# Sequence changes in a nanobody against a Listeriaceae minor capsid protein

The target is a minor capsid protein from Listeriaceae, possibly a single domain of it: MIQRRLLIHNVEYKEYIPKSAYGEEWEEPVPVNRVRVQPVNRVVKTSNGDDIQSSTLIFIDRINSSPAFRPSEKSIFIFDNREYNVVSVDEVYTRGSNVHHWEVYCN

The starting binder is a nanobody (VHH) of 120 residues: QVQLQESGGGLVQPGGSLRLSCAASGFTDLAFSLSWVRQAPGEGREWVSSIFPLDGTTFYAKSVKGRFTIARDNVKNTLYLLMDSLKSDDTAVYYCAKSKTPGGARADSWGQGTQVTVSS

The site on the target combines strands and loops. It offers acidic side chains (Glu15, Glu27, Glu28), basic ones (Lys14, Arg62, Arg70), small polar groups (Ser66, Ser72) and nonpolar or aromatic surfaces (Tyr13, Val30, Pro31, Pro67, Phe69, Trp102).

All structures and outcomes here are computed predictions, and none has been measured. Residues are numbered sequentially along each chain, not by an antibody scheme, and CDR1, CDR2 and CDR3 are the binder's three variable loops. Every change is in the binder. Each mutant is built on and compared with the best design so far, initially the starting design.

Mutant 1. Thr101 to Leu and Pro102 to Leu together give a predicted loss. These CDR3 changes replace a hydroxyl group and a backbone-restraining ring with larger hydrophobic side chains. Neither the starting design nor the mutant can be placed reliably on the target, so contacts cannot explain the result.

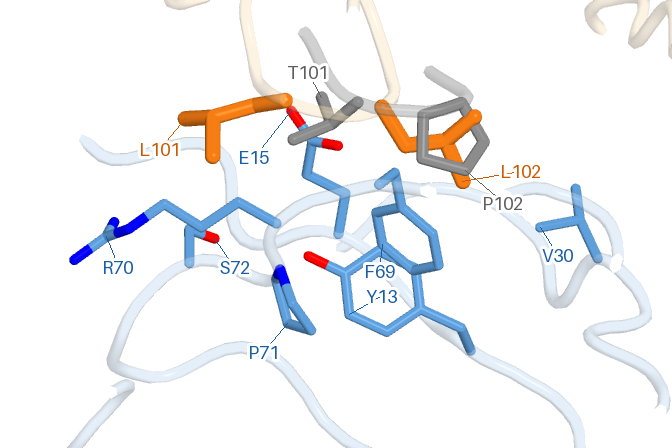
Thr101 to Leu and Pro102 to Leu, with old side chains in gray, new ones in orange and target residues, including Tyr13, Glu15, Val30 and Phe69, in blue. Dashes in these pictures mark polar contacts in a single prediction; the discussion ignores those that don't recur across predictions.

Mutant 2. With Pro102 to Met, Gly104 to Asp and Arg106 to Ser, the design ranks lower. CDR3 loses its proline and becomes more negative, but the binding geometry is uncertain both before and after, and the three effects cannot be separated.

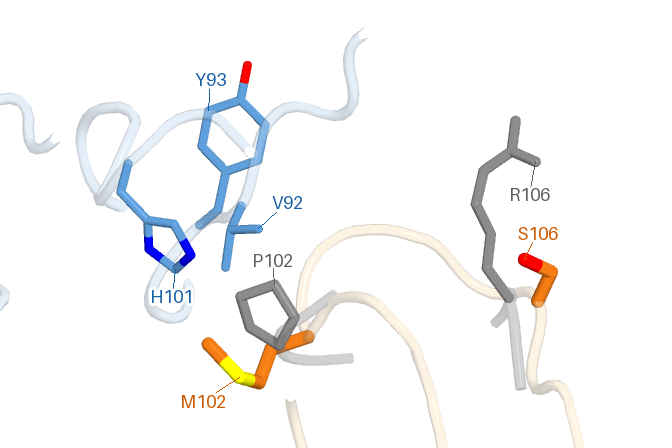
Pro102 to Met and Arg106 to Ser with target Val92, Tyr93 and His101, the old binder overlaid on the new pose.

Mutant 3. Thr101 to Met, on its own, brings a predicted loss. A short polar side chain in CDR3 becomes long and nonpolar, though there is no dependable pose to show why that matters.

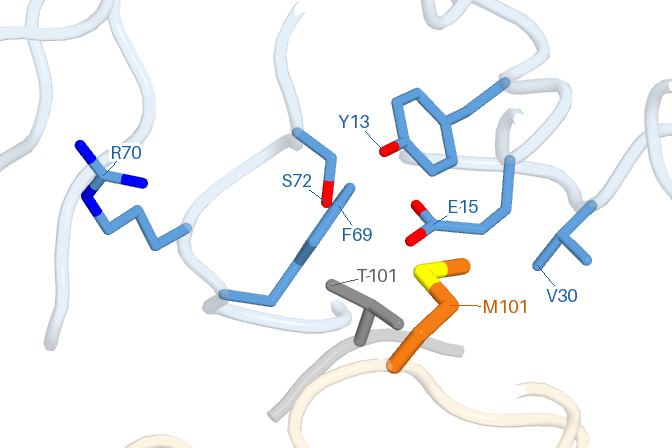
Thr101 to Met, shown with target Tyr13, Glu15, Phe69 and Arg70.

Mutant 4. The combination of Thr57 to Asp and Gly103 to Arg ranks lower. It adds a negative charge to CDR2 and a positive one to CDR3. With the binder's position unresolved, neither can be assigned a partner on the target.

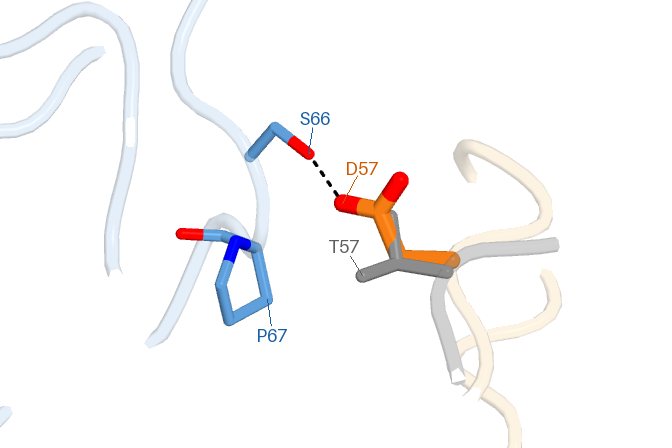
Thr57 to Asp beside target Ser66 and Pro67.

Mutant 5. Changing Leu30 to Tyr, Gly104 to Arg and Arg106 to Tyr produces a predicted loss. CDR1 and CDR3 each acquire an aromatic ring, and a positive charge moves two places along CDR3. The placement remains too uncertain to interpret.

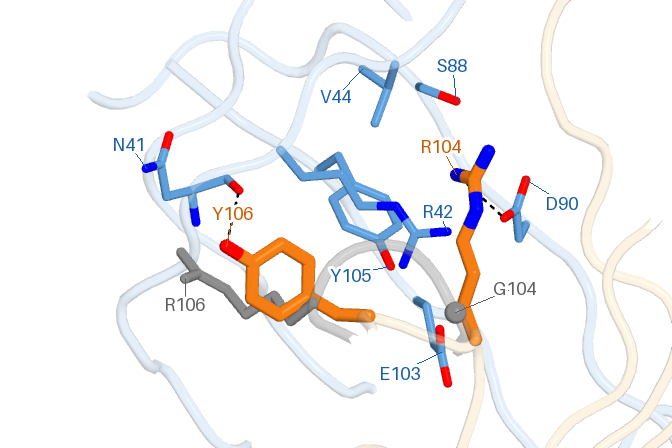
Gly104 to Arg and Arg106 to Tyr with target Arg42, Asp90, Glu103 and Tyr105, the old binder overlaid on the new pose.

Mutant 6. Gly103 to Asn with Gly104 to Leu ranks lower. Replacing adjacent glycines generally narrows the shapes a loop can adopt, but no trustworthy contacts show whether that is the cause in this CDR3.

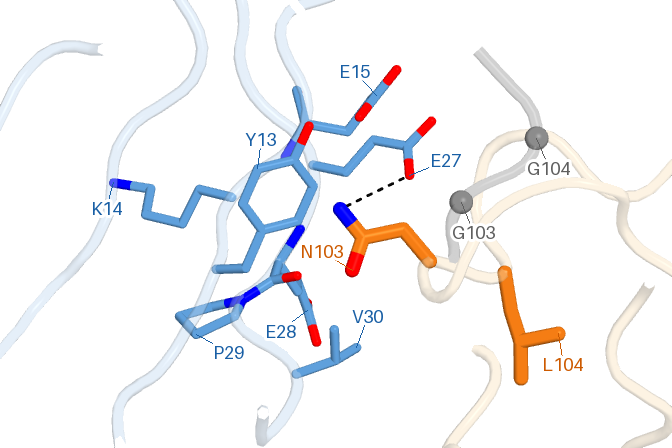
Gly103 to Asn and Gly104 to Leu near target Tyr13, Glu15, Glu27 and Glu28.

Mutant 7. Leu30 to Arg leaves the ranking essentially unchanged. The leucine in CDR1 has no reliable placement, and the arginine only grazes target Asn98. The starting design remains the best design so far.

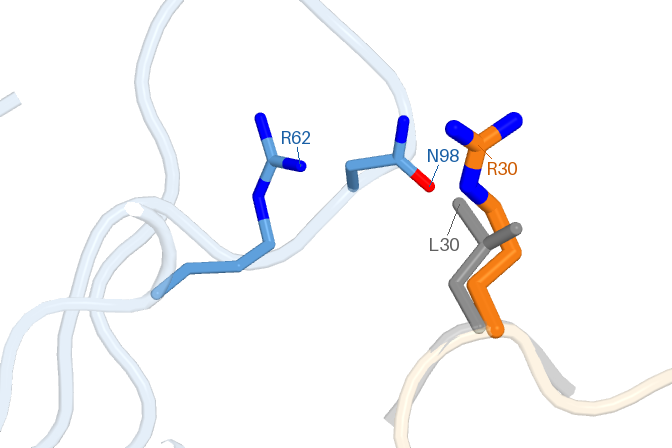
Leu30 to Arg with target Arg62 and Asn98.

Mutant 8. Ala31 to Val yields a large predicted gain. Where the alanine version has no settled pose, the valine in CDR1 rests against target Phe69. Its two extra methyl groups plausibly fill space beside this nonpolar surface and help seat the binder. Because the change is made alone, the gain can be attributed to it, and this mutant becomes the best design so far.

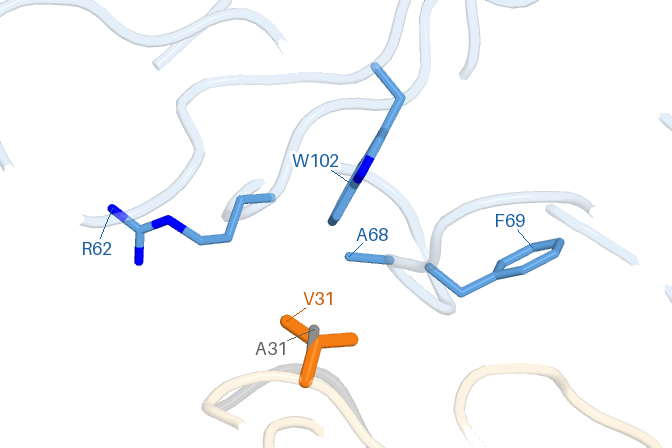
Ala31 to Val among target Arg62, Ala68, Phe69 and Trp102.

Mutant 9. With Leu30 to Asp, Thr57 to Ser and Ala105 to Leu, the design ranks higher. Binder Leu30 lies against target Arg62 and Asn98, whereas the aspartate forms a salt bridge with that arginine. In CDR2, Thr57 hydrogen-bonds to target Ser66 and touches Pro67, while the serine only brushes them. At CDR3 position 105, alanine and leucine both contact target Ile17 and Glu27 and make a backbone hydrogen bond to the latter. Elsewhere, binder Trp47 gains contact with target Val30, while binder Val31 and Arg106 leave target Phe69 and Ser72, respectively. The charge pair is a likely source of the gain, although it is not tested alone. All three changes are carried forward.

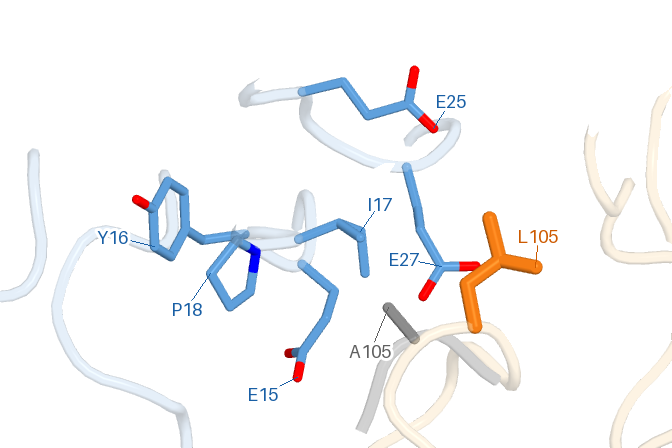
Ala105 to Leu with target Ile17, Pro18, Glu25 and Glu27.

Mutant 10. Arg106 to Phe causes a large predicted loss. The CDR3 arginine lies along target Glu15, Ile17 and Pro18 and hydrogen-bonds to the backbone of target Tyr16. Phenylalanine keeps only the Pro18 contact. Its ring has neither a hydrogen-bond donor nor a positive charge, which probably makes it a poor substitute beside a glutamate and exposed backbone.

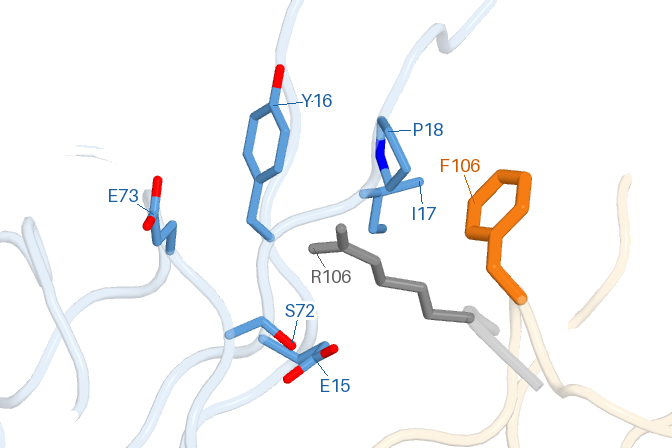
Arg106 to Phe with target Glu15, Tyr16, Ile17 and Pro18.

Mutant 11. Gly103 to Gln and Leu105 to Gly give a predicted gain. Binder Gly103 scarcely reaches target Glu27, but the glutamine lies against target Glu27 and Val30 and hydrogen-bonds to the backbones of target Tyr13 and Glu28. An amide can both donate and accept hydrogen bonds, which suits such a bridging role. Binder Gly105 gives up the leucine's contacts with target Ile17 and Glu27 and makes no lasting ones of its own. Other binder residues shift too: Val31 meets target Arg62, and Arg106 touches target Ser72 and bonds to the backbone of target Arg70. Binder Thr101 loses its hydrogen bond to target Glu15 and its contact with target Phe69, and binder Pro102 leaves target Tyr13. The glutamine's bonds may outweigh these losses, or the new glycine may let CDR3 settle differently. Both changes join the best design so far.

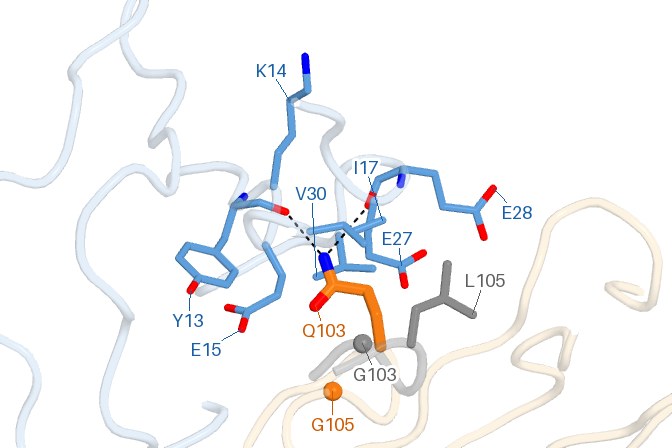
Gly103 to Gln and Leu105 to Gly with target Tyr13, Ile17, Glu27, Glu28 and Val30.

Mutant 12. Gln103 to Trp ranks far lower. The glutamine holds the target backbone at Tyr13 and Glu28, whereas the tryptophan mutant cannot be positioned with any certainty. A bulky, rigid indole probably cannot fit the same space or reproduce the amide's bonds.

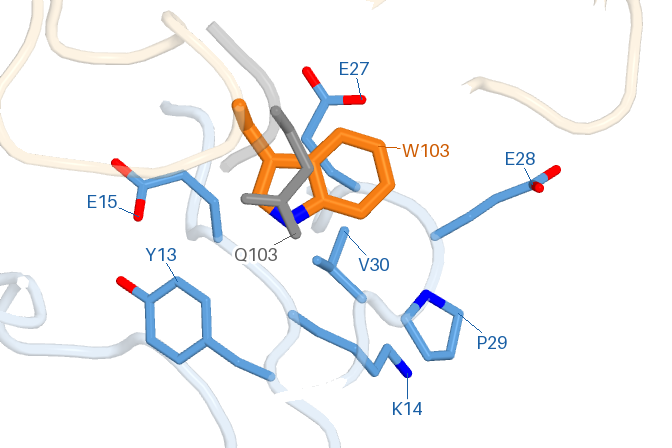
Gln103 to Trp with target Tyr13, Glu27, Glu28 and Val30.

Mutant 13. For Val31 to Ala, Asp55 to Gly and Arg106 to Glu, the result is a large predicted loss. Beforehand, binder Val31 touches target Arg62 and Trp102, and Asp55 in CDR2 hydrogen-bonds to target Ser66. Binder Arg106 forms a salt bridge with target Glu15 and bonds to the backbone of target Arg70, despite that residue's like charge. Afterwards no reliable pose remains. A glutamate could repel target Glu15, but this mutant also undoes the favorable valine, so the charge reversal cannot take all the blame.

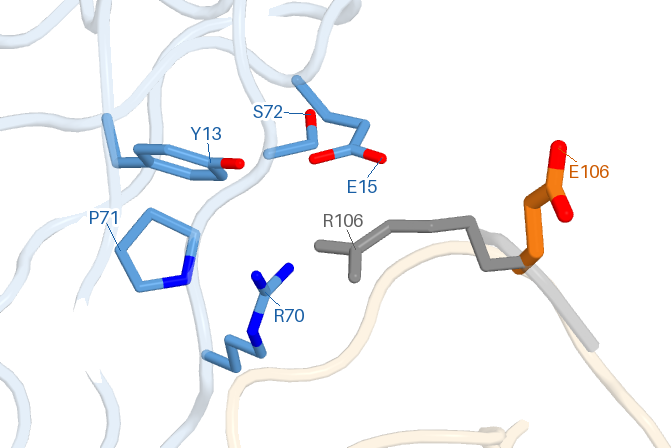
Arg106 to Glu with target Glu15, Arg70 and Ser72, the mutant overlaid on the earlier design's pose.

Mutant 14. The design carrying Asp30 to Gln, Asp55 to Thr and Arg106 to Val ranks far lower. The replaced residues supply salt bridges to target Arg62 and Glu15 and a hydrogen bond to target Ser66, and the mutant has no well-defined placement. Removing a charged anchor from every CDR at once is a plausible cause, with each one's share unknown.

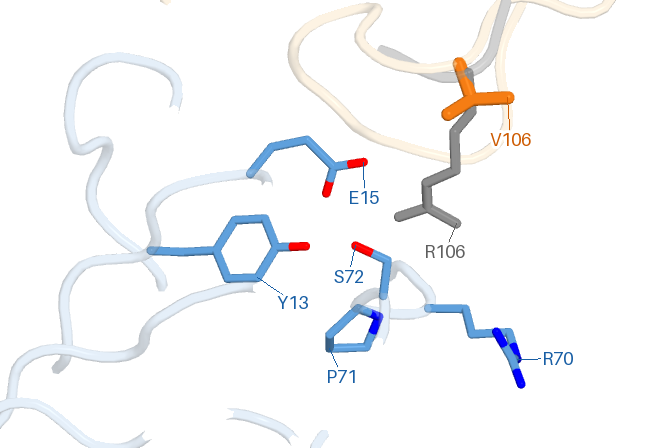
Arg106 to Val with target Glu15, Arg70 and Ser72, the mutant superimposed on the earlier design's pose.

Mutant 15. Asp30 to Arg, Thr101 to Gly and Pro102 to Val lead to a predicted loss. Binder position 30 trades its salt bridge with target Arg62 for contact with target Asn98. The glycine keeps little of the threonine's contact with target Glu15, while the valine touches target Val30 and Phe69 as proline does. Binder Trp47 and Lys62 also lose their hold on target Glu28, and binder Gln103 loses its bond to target Tyr13. The cost may come from the missing charge pair, a loosened CDR3, or both.

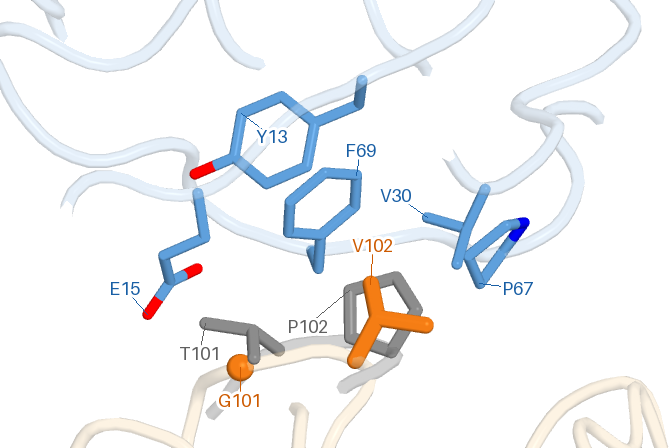
Thr101 to Gly and Pro102 to Val with target Tyr13, Glu15, Val30 and Phe69.

Mutant 16. Gln103 to Arg paired with Arg106 to Asp ranks far lower. The new arginine forms a salt bridge with target Glu27 and bonds through its own backbone to target Glu15, but the glutamine's bonds to target Tyr13 and Glu28 disappear. Binder Asp106 only skims target Glu15, losing the salt bridge and the contacts with target Arg70 and Ser72. Binder Ser57 and Thr101 gain hydrogen bonds to target Ser66 and Glu15, respectively, and binder Pro102 meets target Tyr13, while binder Trp47 and Lys62 release target Glu28. The new contacts apparently fail to make up for those lost, though neither change is isolated here.

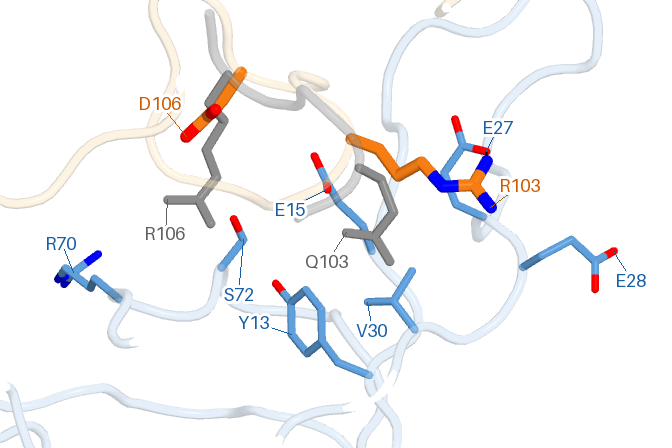
Gln103 to Arg and Arg106 to Asp with target Glu15, Glu27, Glu28 and Arg70.

The best design overall is mutant 11, which ranks far higher than the start. Its net changes are Leu30 to Asp, Ala31 to Val, Thr57 to Ser, Gly103 to Gln and Ala105 to Gly, and its interface is predicted with confidence.

Its sequence is: QVQLQESGGGLVQPGGSLRLSCAASGFTDDVFSLSWVRQAPGEGREWVSSIFPLDGSTFYAKSVKGRFTIARDNVKNTLYLLMDSLKSDDTAVYYCAKSKTPQGGRADSWGQGTQVTVSS

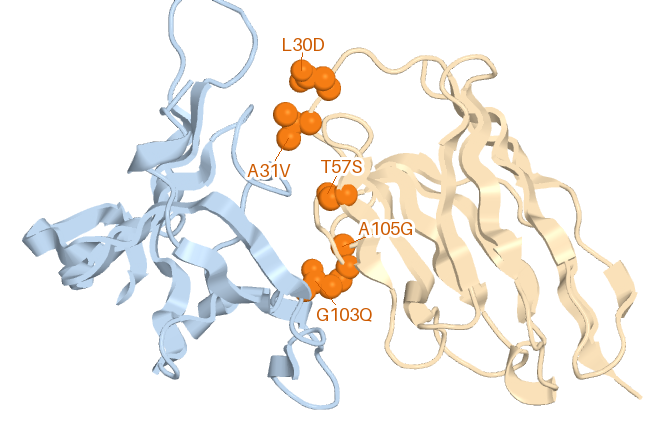
The whole final complex, with the target in pale blue, the binder in pale orange and the side chains that differ from the start as orange spheres.

Against this target, the predictions favor a CDR1 with a compact, branched hydrophobic residue at position 31 and an acid at 30. Valine at 31 is the one gain traced to a single change, although its partners shift from target Phe69 to Arg62 and Trp102. Aspartate at 30 pairs with target Arg62, with support only from combined changes.

In CDR3, they favor glutamine at 103, whose amide reaches the target backbone at Tyr13 and Glu28, and arginine at 106, which pairs with target Glu15 and bonds to the backbone of target Arg70. Binder Thr101 rests on target Glu15 and binder Pro102 covers target Val30 and Phe69, while position 105 can do without a side chain, at least alongside Gln103.

The rest of the modelled interface is largely aromatic. Binder Trp47, Phe52 and Phe59 together cover target Glu28, Val30, Pro31, Pro67 and Phe69, flanked by hydrogen bonds from binder Asp55 to target Ser66 and from the backbone of binder Lys62 to target Glu28. None of these is changed alone, so their roles are inferred from contacts.

The predictions argue most directly against alanine at binder position 31, tryptophan at 103 and phenylalanine at 106, and, in the starting design, methionine at 101. With less certainty, because the changes come in groups, they also discourage an acid at 106, losing the acid at 30 or 55, and replacing Pro102 or Gly104.